The antibody Fv studied here covered a largely helical surface, rich in lysine and arginine, on a bAvd-like domain-containing protein from unclassified Elusimicrobiota. All structures and binding effects were calculated, and none was measured.

Target sequence: MLKDLVLFQKCYDLLKWLHGLLAKYPKSERFVLAQKTENAALELIEAVIVANAALEKTPALGRANLALEKLRVWVRLGFELRYASLRQYEHAARRLDELGRLLGGWQRRFAKSAAGKDSRSADGGTR

Starting Fv: VH: QVQLQQSGTELKKPGASVKISCKATGYDITDSITEWIKQRPGHGLEWIGEIDPRIGFTNYNENFKGKATFTANTSSNTVYMQLSSLTSEDSAVYYCARLDNKTILDYWGQGTLVTVSA VL: DIVMTQSQKFMSTSVGDRVSVTCKASQNVYKFVAWYQEKPGQSPKTLIYSADTRASGVPDRFTGSASGTDFTLTITNVQSEDLAEYFCQQDYEVPVTFGGGTKLEIK

Predicted complex (target, then binder):
């Protein structure tokens, strides 16, 4: 089930961690950088939910990768604007790298499965 | 109530090793980073390093690489620090502390005294 | 490594006084400095974080301030229970480093 999916749980836990970090950003950023960053985390979680439920997972996994890259950019900008310390940035970056590895593993599994199905379907015997 | 309970006083000989436990209650260790701090009389506080059990990440002060090793047992909600190849320089009080999501050490263990003598 | 320097190792004061404990960073750490209080026989306790924000439950007679790389913990209306050692700490980058401490004695 979705709650037992390692990728989902780690995305959810990252959102909880980011919420604490972003609460320390200046009030002027509440509806700008802090909101953009939180929204990218929500997009990632949503894309993982959709990918888990979908028969064809490639489109949702593509959206998840985009959301992850947006998160990397927004977290780095928060550090460069000194809303987060280098230490906080490094913690966030490591968690994002772990998610990238898990997401990449998921994409490779479904890319192989989709290629196998397409080969069987298209040729009726090619594998 | 959040609490960090450390293992008791250790008397060791040079060359031995010691493993200090830090048991958390009132929160899940996978939701926080745990920090380890050394305190010697007259030398103040020295950061040993940290562990994030959720991702299996450890980060060590360069002065403690090869000396300290962090591990965690999430089923017992306990973080450990092992100190190897003990010398008299390792005689100190050692603290574990929780790093909250606002990056402050909001809860500290009671400290573990390690004494290394020939 | 970032060095946090507390140039005064000992300070003596009286109940009701105002004292300031100083700490200087060897490079810019922005506002990522904390102050800890260690009373005799007790574990350290966070007083101030983000240079000037009091931790929960800390009396308002404790205030933190910063000017460039100079950080100050000010205690007004000193009480007998303020007998402790006070440490600054930068948490901007690893390794996390602490000041050498300032022992406050109450006459």
């Amino acid at each position: 089930m979705l709650k037992d999916l390692v990728l989902f749980q780690k995305c959810y836990d990252l959102l909880k961690w980011l919420h604490g970090l972003l609460a320390k950003y200046p009030k002027s950023e509440r509806f700008v950088l802090a909101q953009k960053t939180e929204n990218a985390a929500l997009e990632l979680i949503e894309a993982v939910i959709v990918a888990n439920a979908a028969l064809e997972k490639t489109p949702a996994l593509g959206r998840a990768n985009l959301a992850l890259e947006k998160l990397r950019v927004w977290v780095r900008l928060g550090f460069e604007l000194r809303y987060a310390s280098l230490r906080q940035y490094e913690h966030a970056a490591r968690r994002l790298d772990e998610l990238g590895r898990l997401l990449g593993g998921w994409q490779r599994r479904f890319a192989k499965s989709a290629a196998g199905k397409d080969s069987r379907s298209a040729d009726g015997g090619t594998r | 109530q959040v609490q960090l309970q450390q293992s008791g006083t250790e008397l060791k000989k040079p060359g031995a090793s010691v493993k200090i436990s830090c048991k958390a209650t009132g929160y899940d260790i996978t939701d926080s980073i745990t920090e380890w701090i050394k305190q010697r009389p007259g030398h103040g506080l020295e950061w040993i390093g940290e562990i994030d059990p959720r991702i299996g990440f450890t980060n060590y002060n360069e002065n403690f690489k090869g000396k300290a090793t962090f591990t965690a047992n999430t089923s017992s909600n306990t973080v450990y620090m092992q100190l190897s190849s003990l010398t008299s320089e390792d005689s100190a009080v050692y603290y574990c502390a929780r790093l909250d999501n606002k990056t402050i050490l909001d809860y500290w263990g009671q400290g573990t005294l390690v004494t290394v003598s020939a | 490594d970032i060095v946090m320097t507390q140039s005064q190792k000992f300070m003596s004061t009286s109940v009701g006084d105002r004292v300031s404990v100083t700490c200087k960073a060897s490079q810019n750490v922005y506002k990522f400095v904390a102050w800890y209080q260690e009373k005799p026989g007790q574990s350290p306790k966070t007083l101030i974080y983000s240079a000037d924000t009091r931790a929960s439950g800390v009396p308002d007679r404790f205030t933190g301030s910063a000017s460039g790389t100079d950080f100050t913990l000010t205690i007004t209306n000193v009480q007998s229970e303020d007998l402790a050692e006070y440490f600054c700490q930068q948490d901007y980058e690893v390794p996390v480093t602490f000041g050498g401490g300032t022992k406050l004695e109450i006459k």

Residues are numbered sequentially along each chain, and the antibody's are marked heavy or light. Initially, the heavy chain lay over the target helices bearing K10 to K24 and R87 to E98, while the light chain covered the loop from R82 to S85 and its flanks. Each mutant was made from the best design so far, called the parent.

## Mutant 1

Light F32Q and D91N changed a ring that rested on target A84 and S85 and an aspartate with a backbone hydrogen bond to S85. In the prediction, this variant seemed to bind far less strongly than the parent. It could not be placed reliably. Disturbed packing against the target loop was plausible, but neither substitution could be blamed alone.

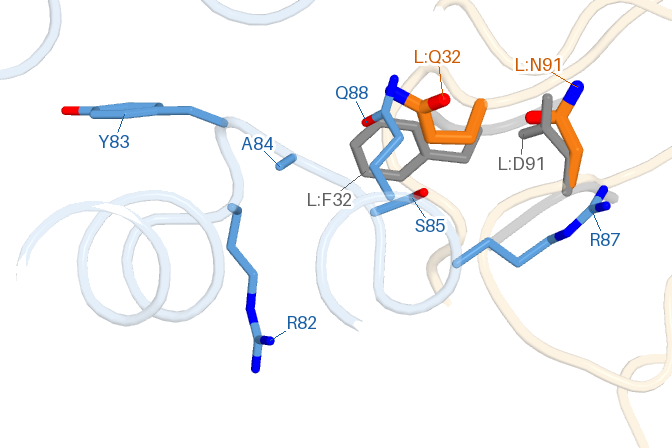
Light F32Q and D91N are shown with old side chains in gray, new ones in orange, and target residues including A84 and S85 in blue. These views use one predicted model apiece and draw its polar contacts as dashes; some don't hold up in repeat predictions, and the text doesn't count them.

## Mutant 2

Heavy I33T replaced a CDR-H1 isoleucine lying against target H91. The Fv bearing it was predicted to engage the target far less tightly than the parent. No dependable pose emerged. Threonine is smaller and more polar, which suggested that this position needed nonpolar bulk.

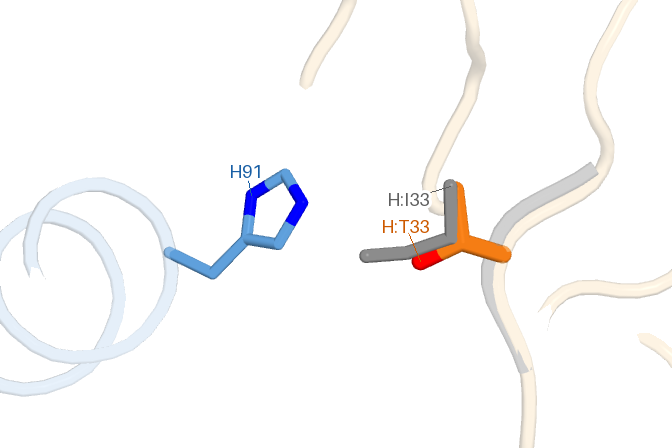
Heavy I33T is overlaid on the parent's pose beside target H91.

## Mutant 3

Heavy I55Q changed a residue touching target R94 and E98. Light Y92L changed one that leaned on F79, S85 and L86 and bonded backbone to backbone with L86 and R87. As a result, much predicted affinity was lost. The binding mode became uncertain, and either the polar glutamine or the missing aromatic ring may have weakened the packing.

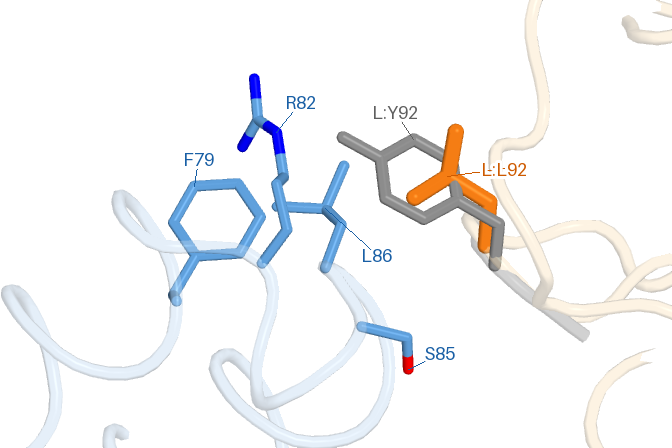
Light Y92L is overlaid on the parent's pose near target F79, R82, S85 and L86.

## Mutant 4

Heavy D52K reversed a charge that grazed target R95, and light F32V removed the ring over A84 and S85. The computed effect on affinity was strongly detrimental. The new contacts could not be established. Lysine near arginine could be repulsive, and valine might cover too little of the loop.

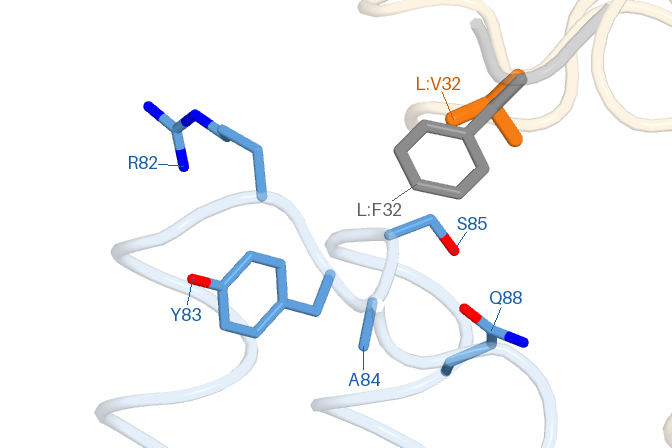
Light F32V is overlaid on the parent's pose near target R82 to S85.

## Mutant 5

Heavy L99S and K102E both lay in CDR-H3. The leucine had brushed target R87 and H91, while the lysine had met K24 through packing and a backbone hydrogen bond. The modelled variant appeared to bind far more weakly than the parent. Without a trustworthy pose, the contacts offered no explanation.

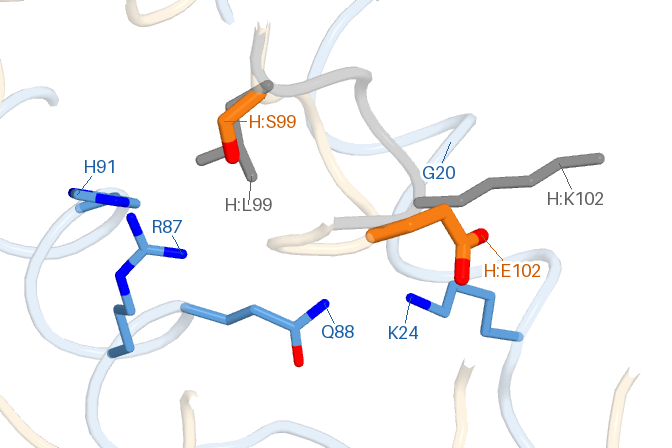
Heavy L99S and K102E are overlaid on the parent's pose near target K24, R87 and H91.

## Mutant 6

Heavy N101P replaced a CDR-H3 asparagine on target G20, and light V94S replaced a CDR-L3 valine on R87. The Fv bearing both was predicted to engage the target more tightly, and it became the parent.

Heavy P101 nestled against target W17, G20 and L21 and made a backbone hydrogen bond to Q88, whereas light S94 only skimmed R87. Target R95 also gained a backbone hydrogen bond from heavy T30 and packing from heavy R54. Proline's rigid, nonpolar ring probably suited this hydrophobic patch, although neither substitution was tested alone.

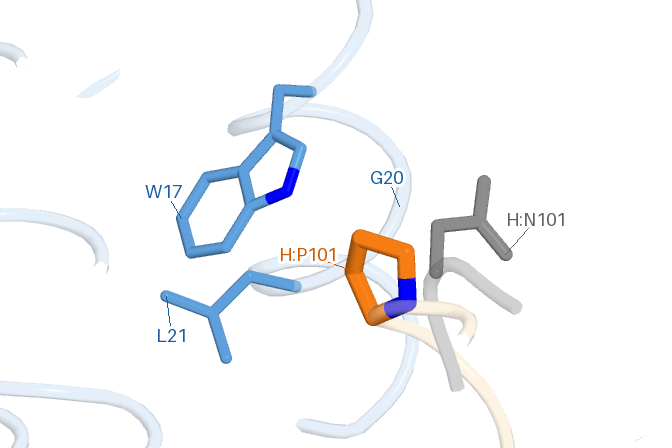
Heavy N101P is shown with target W17, G20 and L21.

## Mutant 7

Heavy K102G removed a side chain that now lay against target G20 and K24. Predicted affinity was gained as a result, and the substitution was carried forward.

The glycine made only glancing contact with target G20, L21, K24 and Q88, while heavy I33 gained packing on W17. Relief from crowding or extra backbone freedom may have let the loop settle. Losing a positive charge near K24 could also have helped, though glutamate here had fared badly alongside heavy L99S.

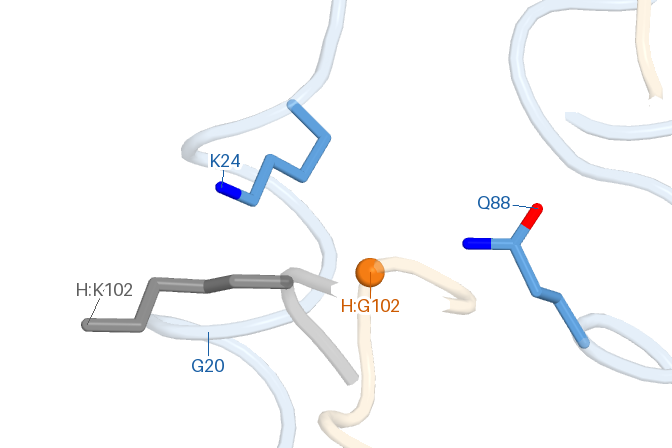
Heavy K102G is shown with target G20, K24 and Q88.

## Mutant 8

Heavy I33L exchanged the isoleucine touching target W17 and H91 for its isomer. The expected effect on affinity was detrimental. Leucine kept H91 but lost W17, and heavy R54 stopped packing on target K10. Together with the threonine result, this suggested that both shape and hydrophobicity mattered.

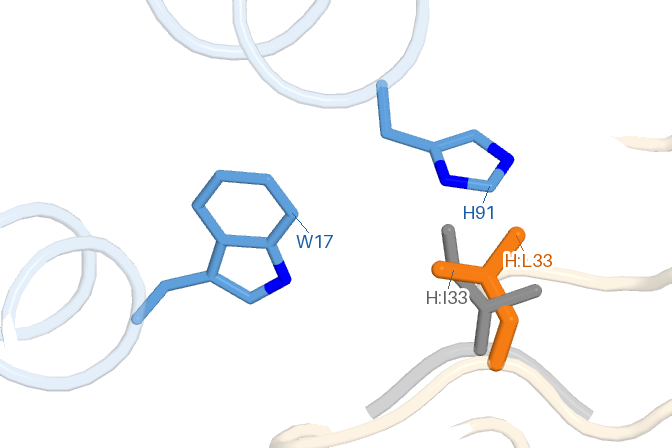
Heavy I33L is shown with target W17 and H91.

## Mutant 9

Light F32L changed the ring now spanning target R82 to S85. Light Y49W changed a framework tyrosine that touched and hydrogen-bonded to K24. By the calculation, this variant seemed to bind far less strongly than the parent. Its position on the target was unresolved. Leucine lacks a flat aromatic face, and tryptophan is bulky and has no hydroxyl, so either could have spoiled the fit.

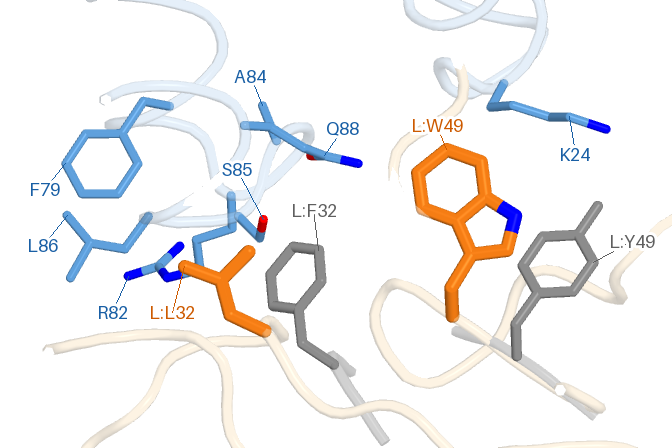
Light F32L and Y49W are shown with target residues including K24, A84 and S85.

## Mutant 10

Heavy E35L replaced a glutamate salt-bridged to target R87, and light Y49N shortened the residue on K24. The Fv carrying them was predicted to hold the target far less tightly than the parent.

The leucine scarcely reached R87, and the asparagine found no stable partner. Light S94 gained a hydrogen bond to R87, but heavy E50 lost its packing on H91, as did heavy P101 on L21. The broken salt bridge was one likely contributor.

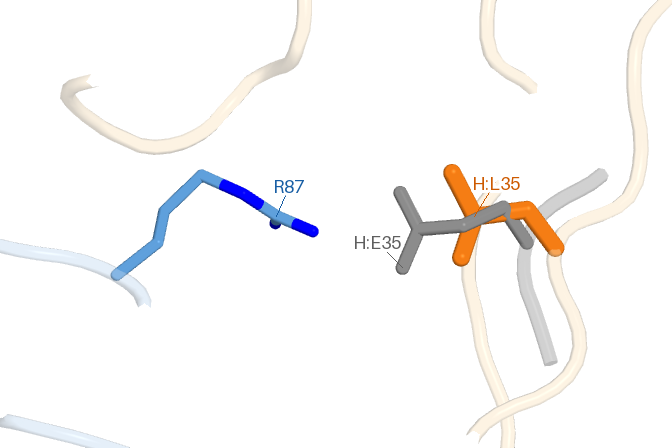
Heavy E35L is shown with target R87.

## Mutant 11

Heavy I33S shrank the residue on target W17 and H91, and light F32V shrank the one along R82 to S85. The result was a large loss of computed affinity. No reliable complex was obtained, but the outcome fitted earlier hints that these positions needed their original packing.

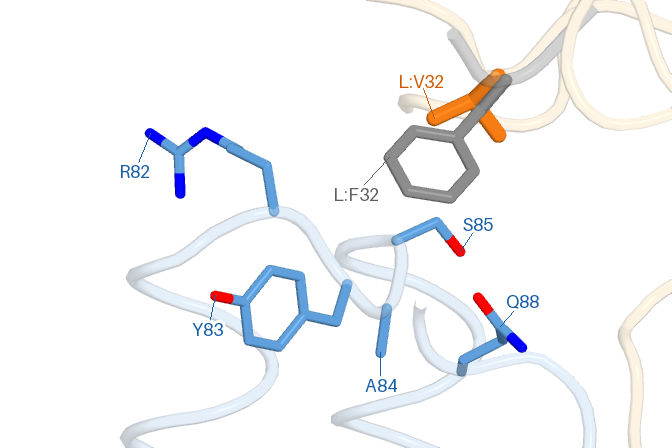
Light F32V is overlaid on the parent's pose beside target R82 to S85 and Q88.

## Mutant 12

Light E93H replaced a CDR-L3 glutamate resting on target L86. Essentially no effect on affinity was predicted, and the parent was kept. Histidine rested on L86 too, so this contact probably did not depend on a negative charge.

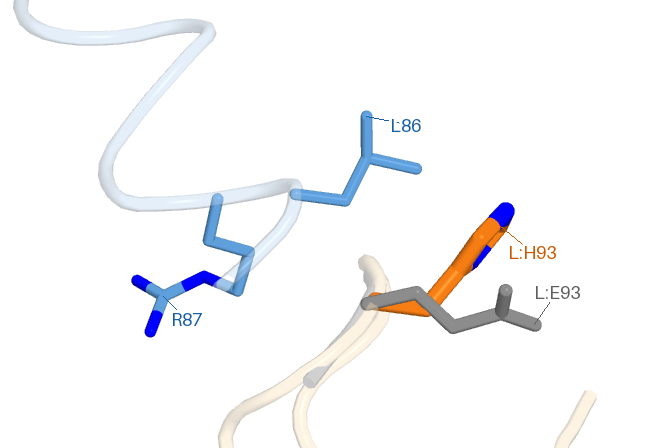
Light E93H is shown with target L86 and R87.

## Mutant 13

Heavy E50K changed a glutamate that salt-bridged target R87 and both touched and hydrogen-bonded to H91. Light Y30E changed a tyrosine that met R82 through packing and a hydrogen bond. The modelled variant appeared to bind far more weakly than the parent.

Light E30 formed a salt bridge with R82, but heavy K50 sat near the positive R87 and R94. Heavy T30 and D52 lost their bonds to R95, and heavy I33 lost W17. Repulsion probably outweighed any benefit from the new salt bridge.

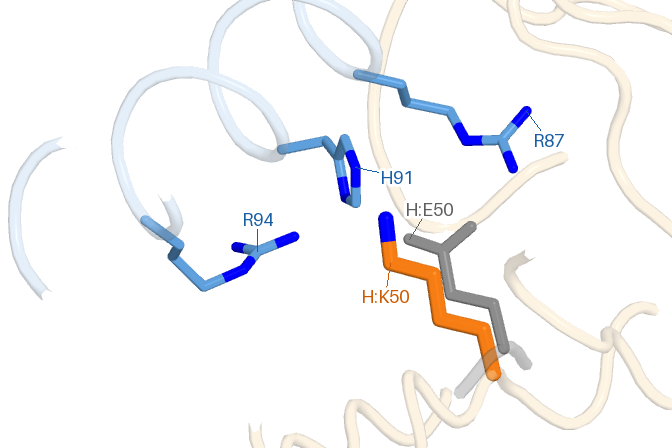
Heavy E50K is shown with target R87, H91 and R94.

## Mutant 14

Heavy I33P replaced the isoleucine on target W17 and H91, and light K31E reversed a charge at the fringe of R82 and Y83. The Fv bearing both was expected to engage the target far less tightly than the parent.

The proline kept only H91, and the glutamate merely grazed R82. Heavy T30 lost its bond to R95, and packing by heavy E50 on H91 and heavy R54 on K10 disappeared. Proline may have distorted CDR-H1, though its effect was not isolated.

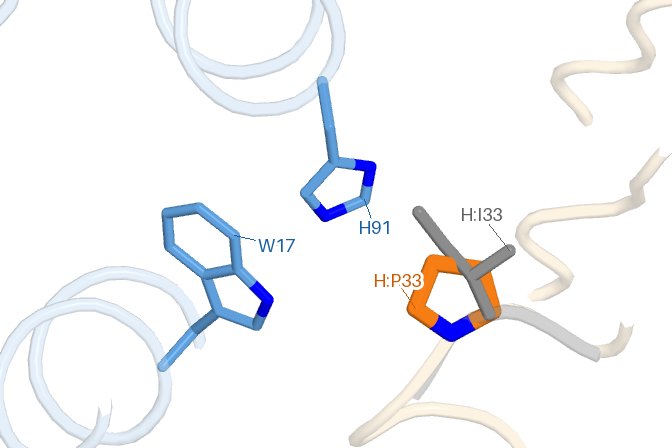
Heavy I33P is shown with target W17 and H91.

## Mutant 15

Heavy R54N replaced a CDR-H2 arginine that salt-bridged target D13 but also lay against the positive K10 and R95. Heavy T103G removed a side chain touching Q88. Predicted affinity rose as a result, and both substitutions were kept.

Heavy N54 hydrogen-bonded to K10 and D13 and still touched R95. Heavy G103 hardly met Q88, but heavy G102 gained a backbone hydrogen bond to it, and heavy I104 settled on K24. Reduced repulsion and a more pliable CDR-H3 may each have contributed.

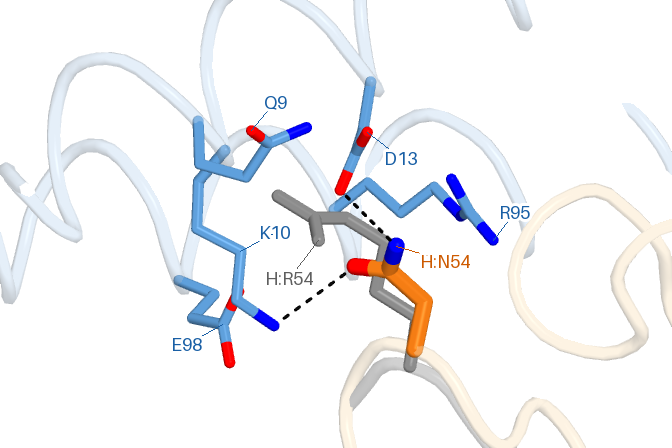
Heavy R54N is shown with target residues including K10, D13 and R95.

## The resulting design

The best design carried heavy R54N, N101P, K102G and T103G with light V94S. It was predicted to bind far better than the starting Fv, through a confidently modelled interface.

Final Fv: VH: QVQLQQSGTELKKPGASVKISCKATGYDITDSITEWIKQRPGHGLEWIGEIDPNIGFTNYNENFKGKATFTANTSSNTVYMQLSSLTSEDSAVYYCARLDPGGILDYWGQGTLVTVSA VL: DIVMTQSQKFMSTSVGDRVSVTCKASQNVYKFVAWYQEKPGQSPKTLIYSADTRASGVPDRFTGSASGTDFTLTITNVQSEDLAEYFCQQDYESPVTFGGGTKLEIK

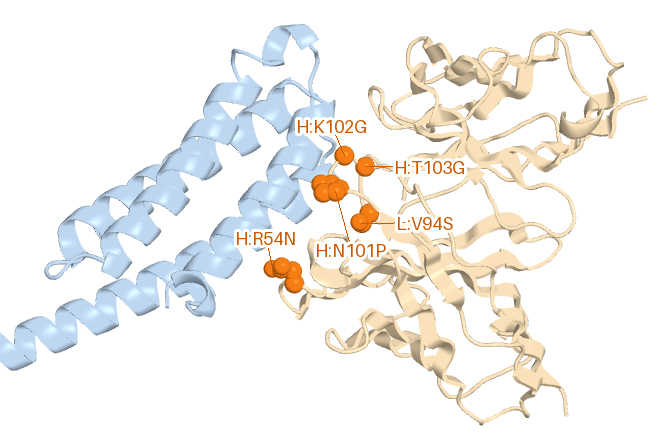
The whole final complex is shown with the target pale blue, the Fv pale orange, and side chains that differ from the start as orange spheres.

The predictions favored acidic side chains facing the target's helical arginines, with heavy E35 and E50 at R87 and heavy D52 at R95. They favored isoleucine at heavy 33 against H91. Paired substitutions also supported keeping heavy I55 on R94 and E98, the aromatic light F32 and Y92 along the target loop, and light Y49 at K24.

The predicted gains came with a neutral hydrogen-bonding residue at heavy 54, proline at heavy 101 against W17, G20 and L21, and glycines at heavy 102 and 103. Of these, only heavy K102G was tested alone. Light 93 tolerated histidine. The predictions argued against lysine at heavy 50 or 52, reshaping heavy I33, and trimming the light chain's aromatic contacts.